Engineer: The target is an ArnR1-like winged helix-turn-helix domain-containing protein from a Thorarchaeota archaeon.

Target sequence: MNIQYISQPRVKELLLQLKWGDRFEEEMREALEAIHESELDFEQIKRELTESGLVLQLRGEGGNPYLALTDMGQAIADLLHEIEFILTPR

Starting nanobody, numbered sequentially along the chain: QVQLVESGGGLVQAGGSLRLSCAASGSTSGIKSVGWYRQAPGKQRELVAVISSDGRKGYADSVEGRSTISSDNAKNTVYLQLSSLKPEDTAVYYCNAKKYDEDRGYLLYRYWGQGTQVTVSS

Predicted structure:
């Protein structure tokens, strides 16, 4: 796991969306598929982030697959948000 | 600035039930989620269940179908109902709250309670 991987459009988007709250896997899959600049699919990203200890898979309402950030994943997502905030012209 | 106090732990027979309580006090506005974690002797702390401020709930596979997380906003209290308890559920259970900073909403603060012991005998 490195900064080049985390900077990829779909990976960054997943982390930034989960920063604001947990999401069902289907919601995340749909959001990431709308981003055309990446060859990584949702299952590859989920697997890598889970294995690296950034994301947890849980069971939401109806037993549906559901994603949350770990403490480490939250820290990374917060830093990504701060970087993008600082780089946004004011 | 958030204080969390767990209660409701104790000794229970396998197959039994317990309701754990997490009472929050202090600056509780802005809490985004409350989670229950547990740590058994010699094991890493693990997430058990989480409830977010929008009412969404998530459960670890190990307790799915045997646990219910809920909140009483009037009392600033989150509950974890555990049922069909097994000896492997024996652990110290901790409550955790995640709150965004009022001025810099991207900064996340995490608050922990002291823990409550759950012991399940066979």
């Amino acid at each position: 796991m490195n900064i080049q991987y985390i900077s990829q459009p779909r990976v960054k988007e997943l982390l930034l969306q989960l920063k604001w709250g947990d999401r069902f896997e289907e919601e995340m899959r749909e959001a990431l598929e709308a981003i055309h600049e990446s060859e990584l699919d949702f299952e590859q990203i989920k697997r890598e982030l889970t294995e690296s200890g950034l994301v947890l898979q849980l069971r939401g309402e109806g037993g549906n697959p559901y994603l949350a950030l770990t403490d480490m994943g939250q820290a990374i997502a917060d830093l990504l948000h701060e970087i993008e905030f600082i780089l946004t012209p004011r | 600035q958030v204080q969390l106090v767990e209660s409701g732990g104790g000794l229970v027979q396998a197959g039994g039930s317990l309701r754990l309580s997490c009472a929050a006090s202090g600056s509780t506005s802005g809490i985004k989620s409350v989670g229950w974690y547990r740590q058994a002797p010699g094991k890493q702390r693990e997430l058990v269940a989480v409830i977010s401020s929008d009412g969404r709930k998530g459960y670890a596979d190990s307790v799915e179908g045997r646990s219910t997380i809920s909140s009483d906003n009037a009392k600033n209290t989150v509950y974890l109902q555990l049922s069909s308890l097994k000896p492997e559920d024996t652990a110290v259970y901790y409550c955790n709250a995640k709150k965004y900073d009022e001025d810099r909403g991207y900064l996340l603060y995490r608050y922990w309670g002291q823990g409550t012991q759950v012991t399940v005998s066979s």

Analyst: Every structure and binding outcome here is computed, with nothing measured.

Engineer: The first round edits the binder's Lys32 to Leu in CDR1 and Leu108 to Ile in CDR3. Would it lose grip?

Analyst: No, its predicted grip tightens, and this becomes the template. Lys32 only grazes target Trp20, whereas leucine rests against it. Ile108 keeps the contact with target Gln74, adds Trp20 and Asp78, and hydrogen-bonds to Asp78 through its backbone. Elsewhere, binder Lys98 gains a hydrogen bond to target Gln74, while Tyr100 loses one to target Lys19. Hydrophobic cover for the tryptophan plausibly helps, though neither edit is isolated.

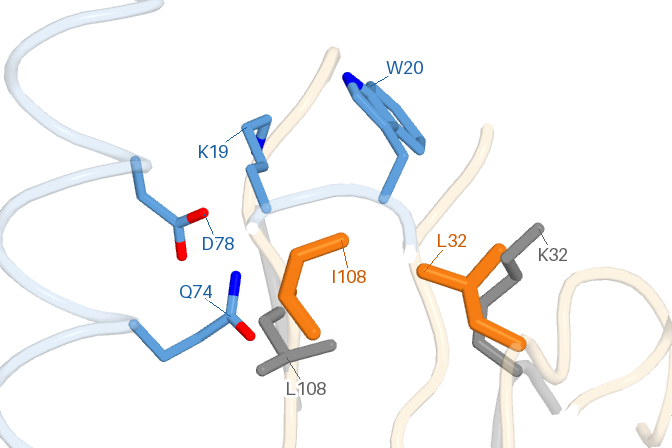
Lys32 to Leu and Leu108 to Ile near target Lys19, Trp20, Gln74 and Asp78, with old side chains gray, new ones orange and target residues blue. These views use one predicted model apiece and draw its polar contacts as dashes; a bond that most other predictions lack is treated as absent in the text.

Engineer: Does Lys57 to Arg with Gly58 to Tyr, in CDR2, bind more tightly than the template?

Analyst: No, far less tightly in the prediction, with no reliable placement. Both original residues lightly brush target Arg59, Gly60 and Tyr66. A ring replacing glycine may crowd that strand surface.

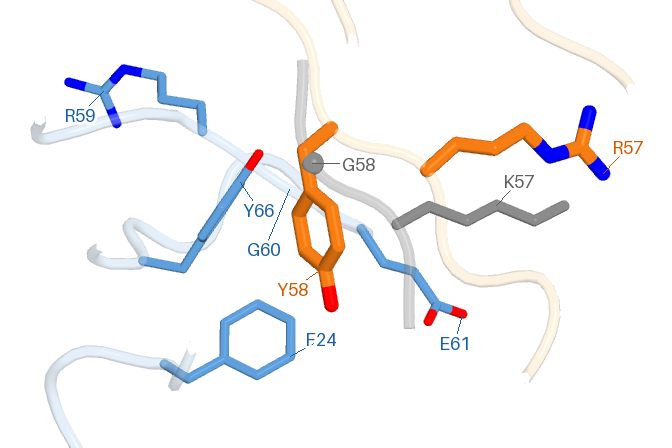
Lys57 to Arg and Gly58 to Tyr beside target Arg59, Gly60, Glu61 and Tyr66.

Engineer: Evaluate Tyr59 to Leu in CDR2 with Leu107 to Ile in CDR3.

Analyst: It probably underperforms the template, and its pose is uncertain. Tyr59 shares a backbone hydrogen bond with target Arg59, while Leu107 skims target Asp78 and Glu82. Leucine could make the same backbone bond, so the contacts don't explain the loss.

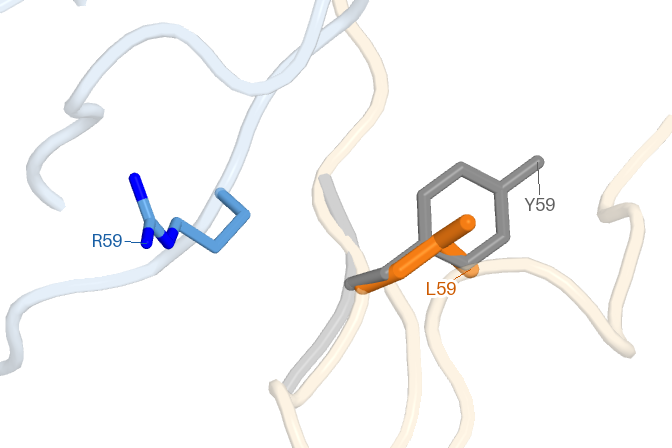
Tyr59 to Leu near target Arg59, with the variant laid onto the template's pose.

Engineer: Would Leu32 to Phe with Tyr106 to Phe, in CDR3, loosen the grip?

Analyst: Yes, greatly, by prediction, and no dependable pose emerges. Leu32 lies against target Trp20. Tyr106 touches target Trp20, His81 and Phe85, and its backbone bonds to Lys19. The edits add bulk and remove a hydroxyl, but which matters is unclear.

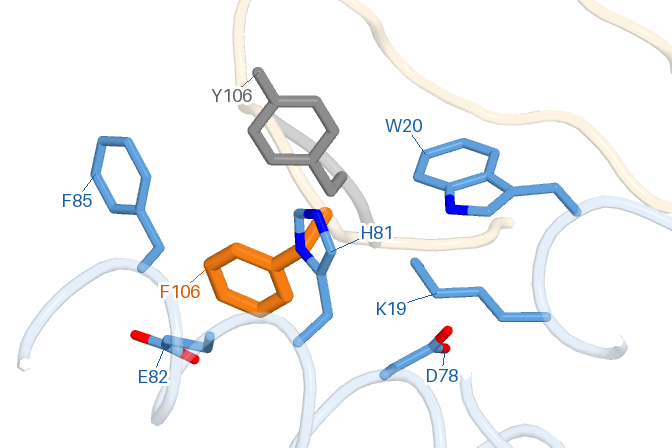
Tyr106 to Phe among target Lys19, Trp20, His81 and Phe85.

Engineer: Does Tyr106 to Phe with Arg110 to Asn, also in CDR3, bind more tightly?

Analyst: No, it is expected to bind less tightly, with its position unresolved. Arg110 forms a salt bridge with target Asp71 and a hydrogen bond to the backbone of target Thr70. Short, neutral asparagine cannot keep the bridge, which may contribute.

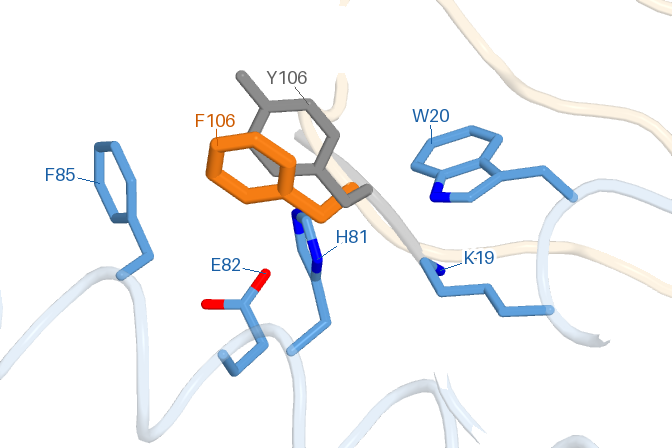
Tyr106 to Phe beside target Trp20, His81, Glu82 and Phe85.

Engineer: How does Lys98 to His with Arg110 to Leu compare?

Analyst: It probably falls far below the template and has no trustworthy pose. These CDR3 edits put at risk Lys98's hydrogen bond to target Gln74 and remove Arg110's bridge to target Asp71. Giving up two positive charges near an acidic helix is a likely cost.

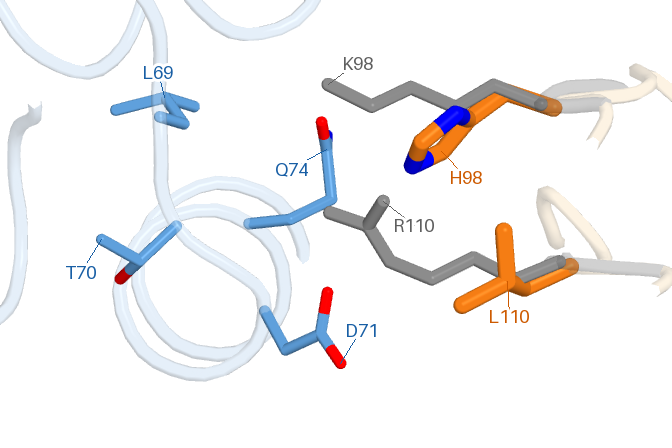
Lys98 to His and Arg110 to Leu near target Thr70, Asp71 and Gln74, with the variant laid onto the template's pose.

Engineer: Would Gly58 to Thr alone cost grip?

Analyst: Yes, the modelled grip loosens sharply, leaving no settled pose. Glycine sits just off target Arg59, Gly60 and Tyr66, next to the binder's backbone bond at Tyr59. Even a modest side chain may obstruct that approach or restrict the backbone.

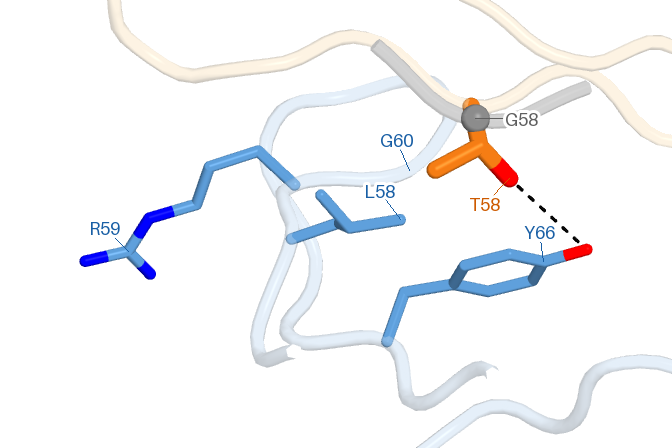
Gly58 to Thr facing target Leu58, Arg59, Gly60 and Tyr66.

Engineer: Does Arg56 to Asp in CDR2 with Tyr100 to Lys in CDR3 bind more tightly?

Analyst: No, predicted binding is far weaker, and the binder cannot be placed reliably. Arg56 sits near the like charge of target Arg23, but pairs with Glu27 and leans on Tyr66. Aspartate would probably repel Glu27, while lysine removes Tyr100's ring from target Trp20. Either could hurt.

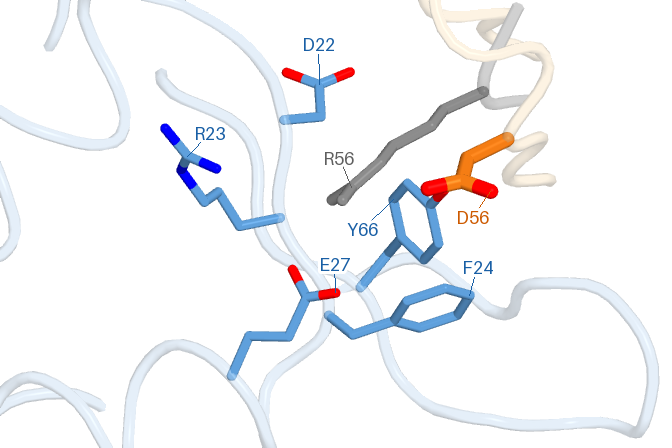
Arg56 to Asp near target Arg23, Phe24, Glu27 and Tyr66.

Engineer: Evaluate Gly58 to Leu.

Analyst: It probably underperforms the template by a wide margin, without a convincing pose. A flexible hydrophobic side chain also fails here, suggesting that glycine's light contact with the target reflects a tight space rather than a pocket to fill.

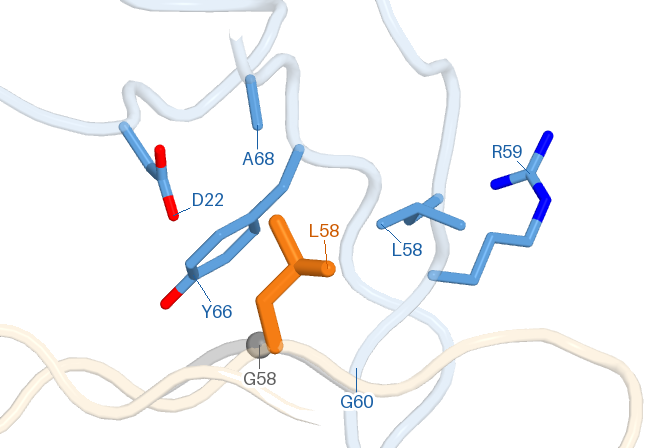
Gly58 to Leu beside target Leu58, Arg59, Gly60 and Tyr66.

Engineer: Would Val50 to His, in CDR2, lose grip?

Analyst: Yes, the computed loss is large, and the pose is in doubt. Valine lightly touches target Asp22 and Leu58. A larger, polar ring may fit poorly against that leucine.

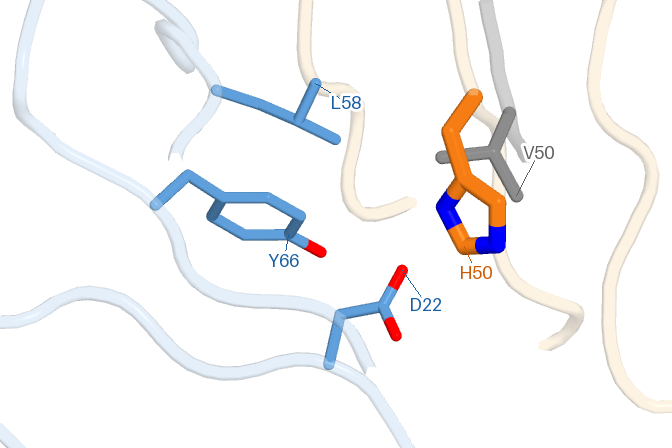
Val50 to His near target Asp22, Leu58 and Tyr66.

Engineer: Does Gly58 to Gln with Tyr106 to Lys bind more tightly?

Analyst: No, less tightly by prediction, with no clear placement. Glutamine adds bulk beside the target's strand, and lysine takes away the ring contacting target Trp20, His81 and Phe85. Their effects cannot be separated.

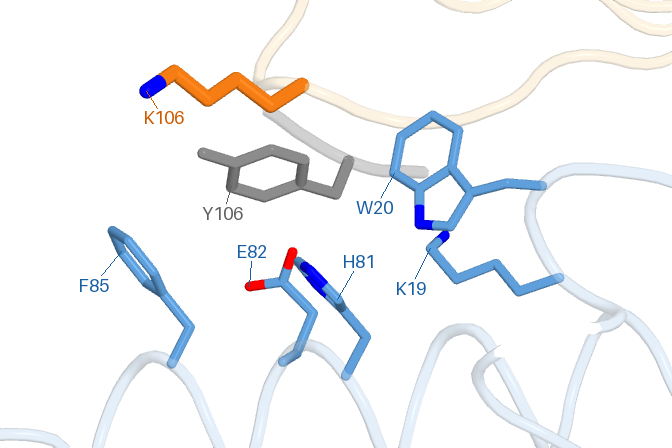
Tyr106 to Lys near target Trp20, His81 and Phe85, with the variant laid onto the template's pose.

Engineer: How does Ser33 to Arg, in CDR1, affect the binder?

Analyst: It probably outperforms the template, and it is carried forward. Serine makes no steady contact, while arginine reaches target Asp22 and forms a salt bridge. As the only edit, it earns the credit, most likely through that charge pairing.

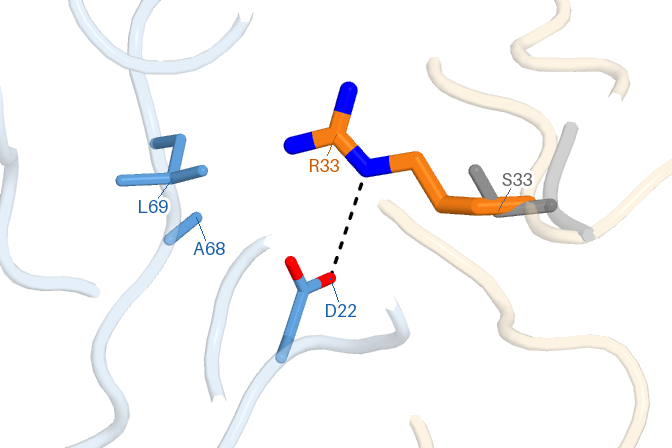
Ser33 to Arg near target Asp22, Ala68 and Leu69.

Engineer: Would Leu32 to Phe with Arg110 to Lys lose grip?

Analyst: No, the predicted grip stays about the same, so the template is unchanged. Phe32 sits against target Trp20, which leucine now only grazes. Lys110 keeps arginine's contact with target Gln74 but shifts the salt bridge from Asp71 to Asp78. Keeping a positive charge here may be enough.

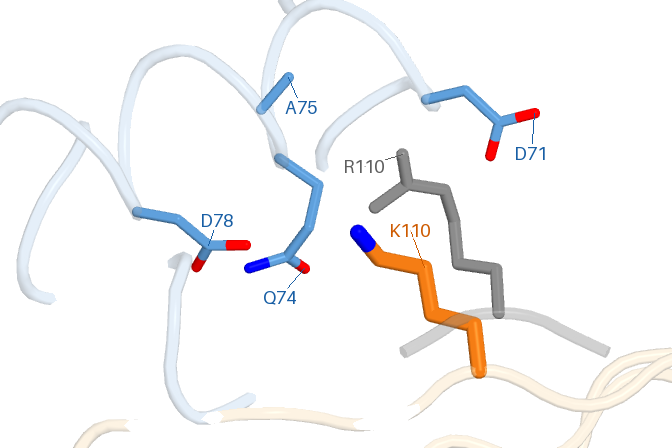
Arg110 to Lys beside target Asp71, Gln74 and Asp78.

Engineer: Does Lys98 to Arg with Tyr106 to Phe bind more tightly?

Analyst: Yes, far more tightly in the prediction, making this the template. Arg98 keeps the hydrogen bond to target Gln74, and adds a salt bridge to Asp71 and a bond to Leu69's backbone, as suits its branched, charged tip. Phe106 retains the backbone bond to target Lys19 and trades Trp20 for His81 and Phe85. Binder Leu107 and Ile108 also engage target Asp78.

Since Phe106 appeared in two losing pairs, arginine is the likelier contributor, but neither edit is tested alone.

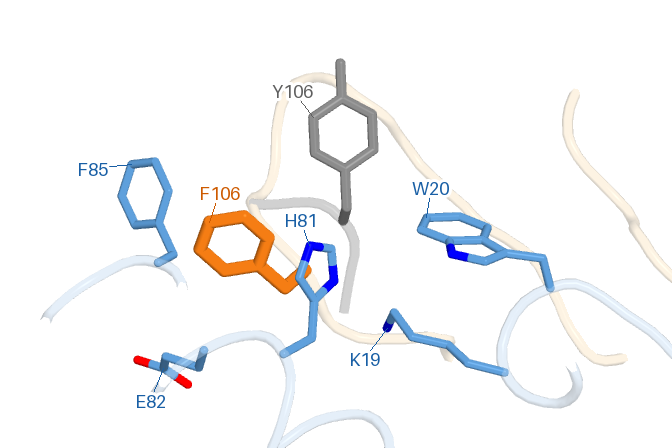
Tyr106 to Phe among target Lys19, Trp20, His81 and Phe85.

Engineer: Evaluate Leu32 to Val with Gly58 to Val.

Analyst: It probably does far worse than the template, and no firm pose is found. Shortening Leu32 could remove its slight contact with target Trp20. Gly58 is the stronger suspect, since every variant replacing it has lost ground.

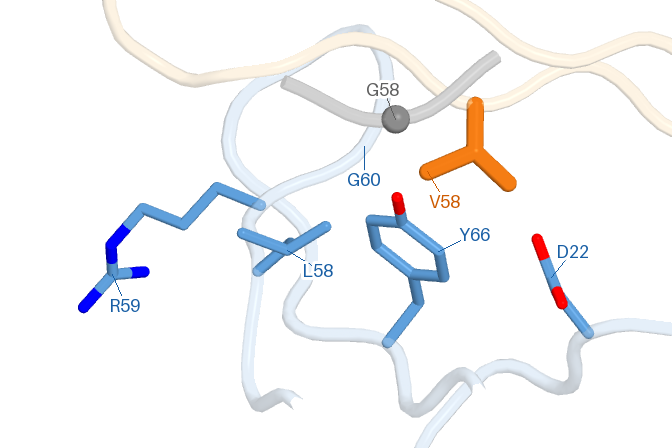
Gly58 to Val facing target Leu58, Arg59, Gly60 and Tyr66.

Engineer: Would Val50 to Pro cost grip?

Analyst: No, the modelled grip tightens, and the edit is kept. Both residues rest against target Leu58, so that contact doesn't explain the gain. Elsewhere, binder Arg33 settles against target Asp22 while Arg56 loses a backbone-directed hydrogen bond there, and Ile108 trades target Trp20 for Lys19. Proline, compact and nonpolar unlike histidine, may subtly reposition the binder.

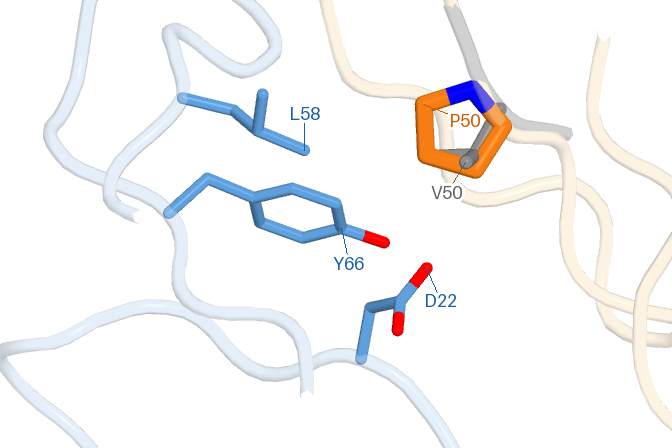
Val50 to Pro near target Asp22, Leu58 and Tyr66.

Engineer: Which design is best overall?

Analyst: This template, predicted to be far better than the start, with a confident interface. It carries Lys32 to Leu, Ser33 to Arg, Val50 to Pro, Lys98 to Arg, Tyr106 to Phe and Leu108 to Ile.

Final sequence: QVQLVESGGGLVQAGGSLRLSCAASGSTSGILRVGWYRQAPGKQRELVAPISSDGRKGYADSVEGRSTISSDNAKNTVYLQLSSLKPEDTAVYYCNARKYDEDRGFLIYRYWGQGTQVTVSS

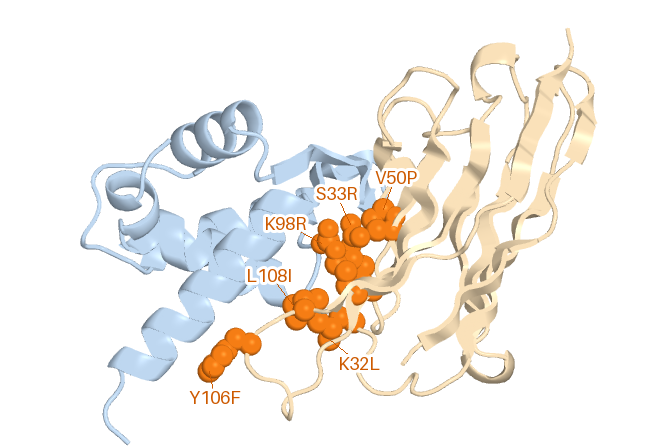
The final complex, with the target pale blue, the binder pale orange and side chains differing from the start as orange spheres.

Engineer: What does this target want from a binder?

Analyst: The predictions favor positive side chains facing its acids: binder Arg33 for target Asp22, Arg56 for Glu27, and Arg98 and Arg110 for Asp71. They favor hydrophobic ones along its helices: Leu32 and Tyr100 at target Trp20, a ring at binder position 106 beside target His81 and Phe85, and Ile108 by target Gln74 and Asp78.

At the target's strand, they favor nonpolar Leu47 and compact Pro50 against target Leu58, with Tyr59's backbone and Asp61 holding target Arg59. Above all, they argue against replacing binder Gly58 or putting a bulky polar ring at position 50. Removing the positive charges or aromatic rings also looks costly, though that evidence comes only from paired edits.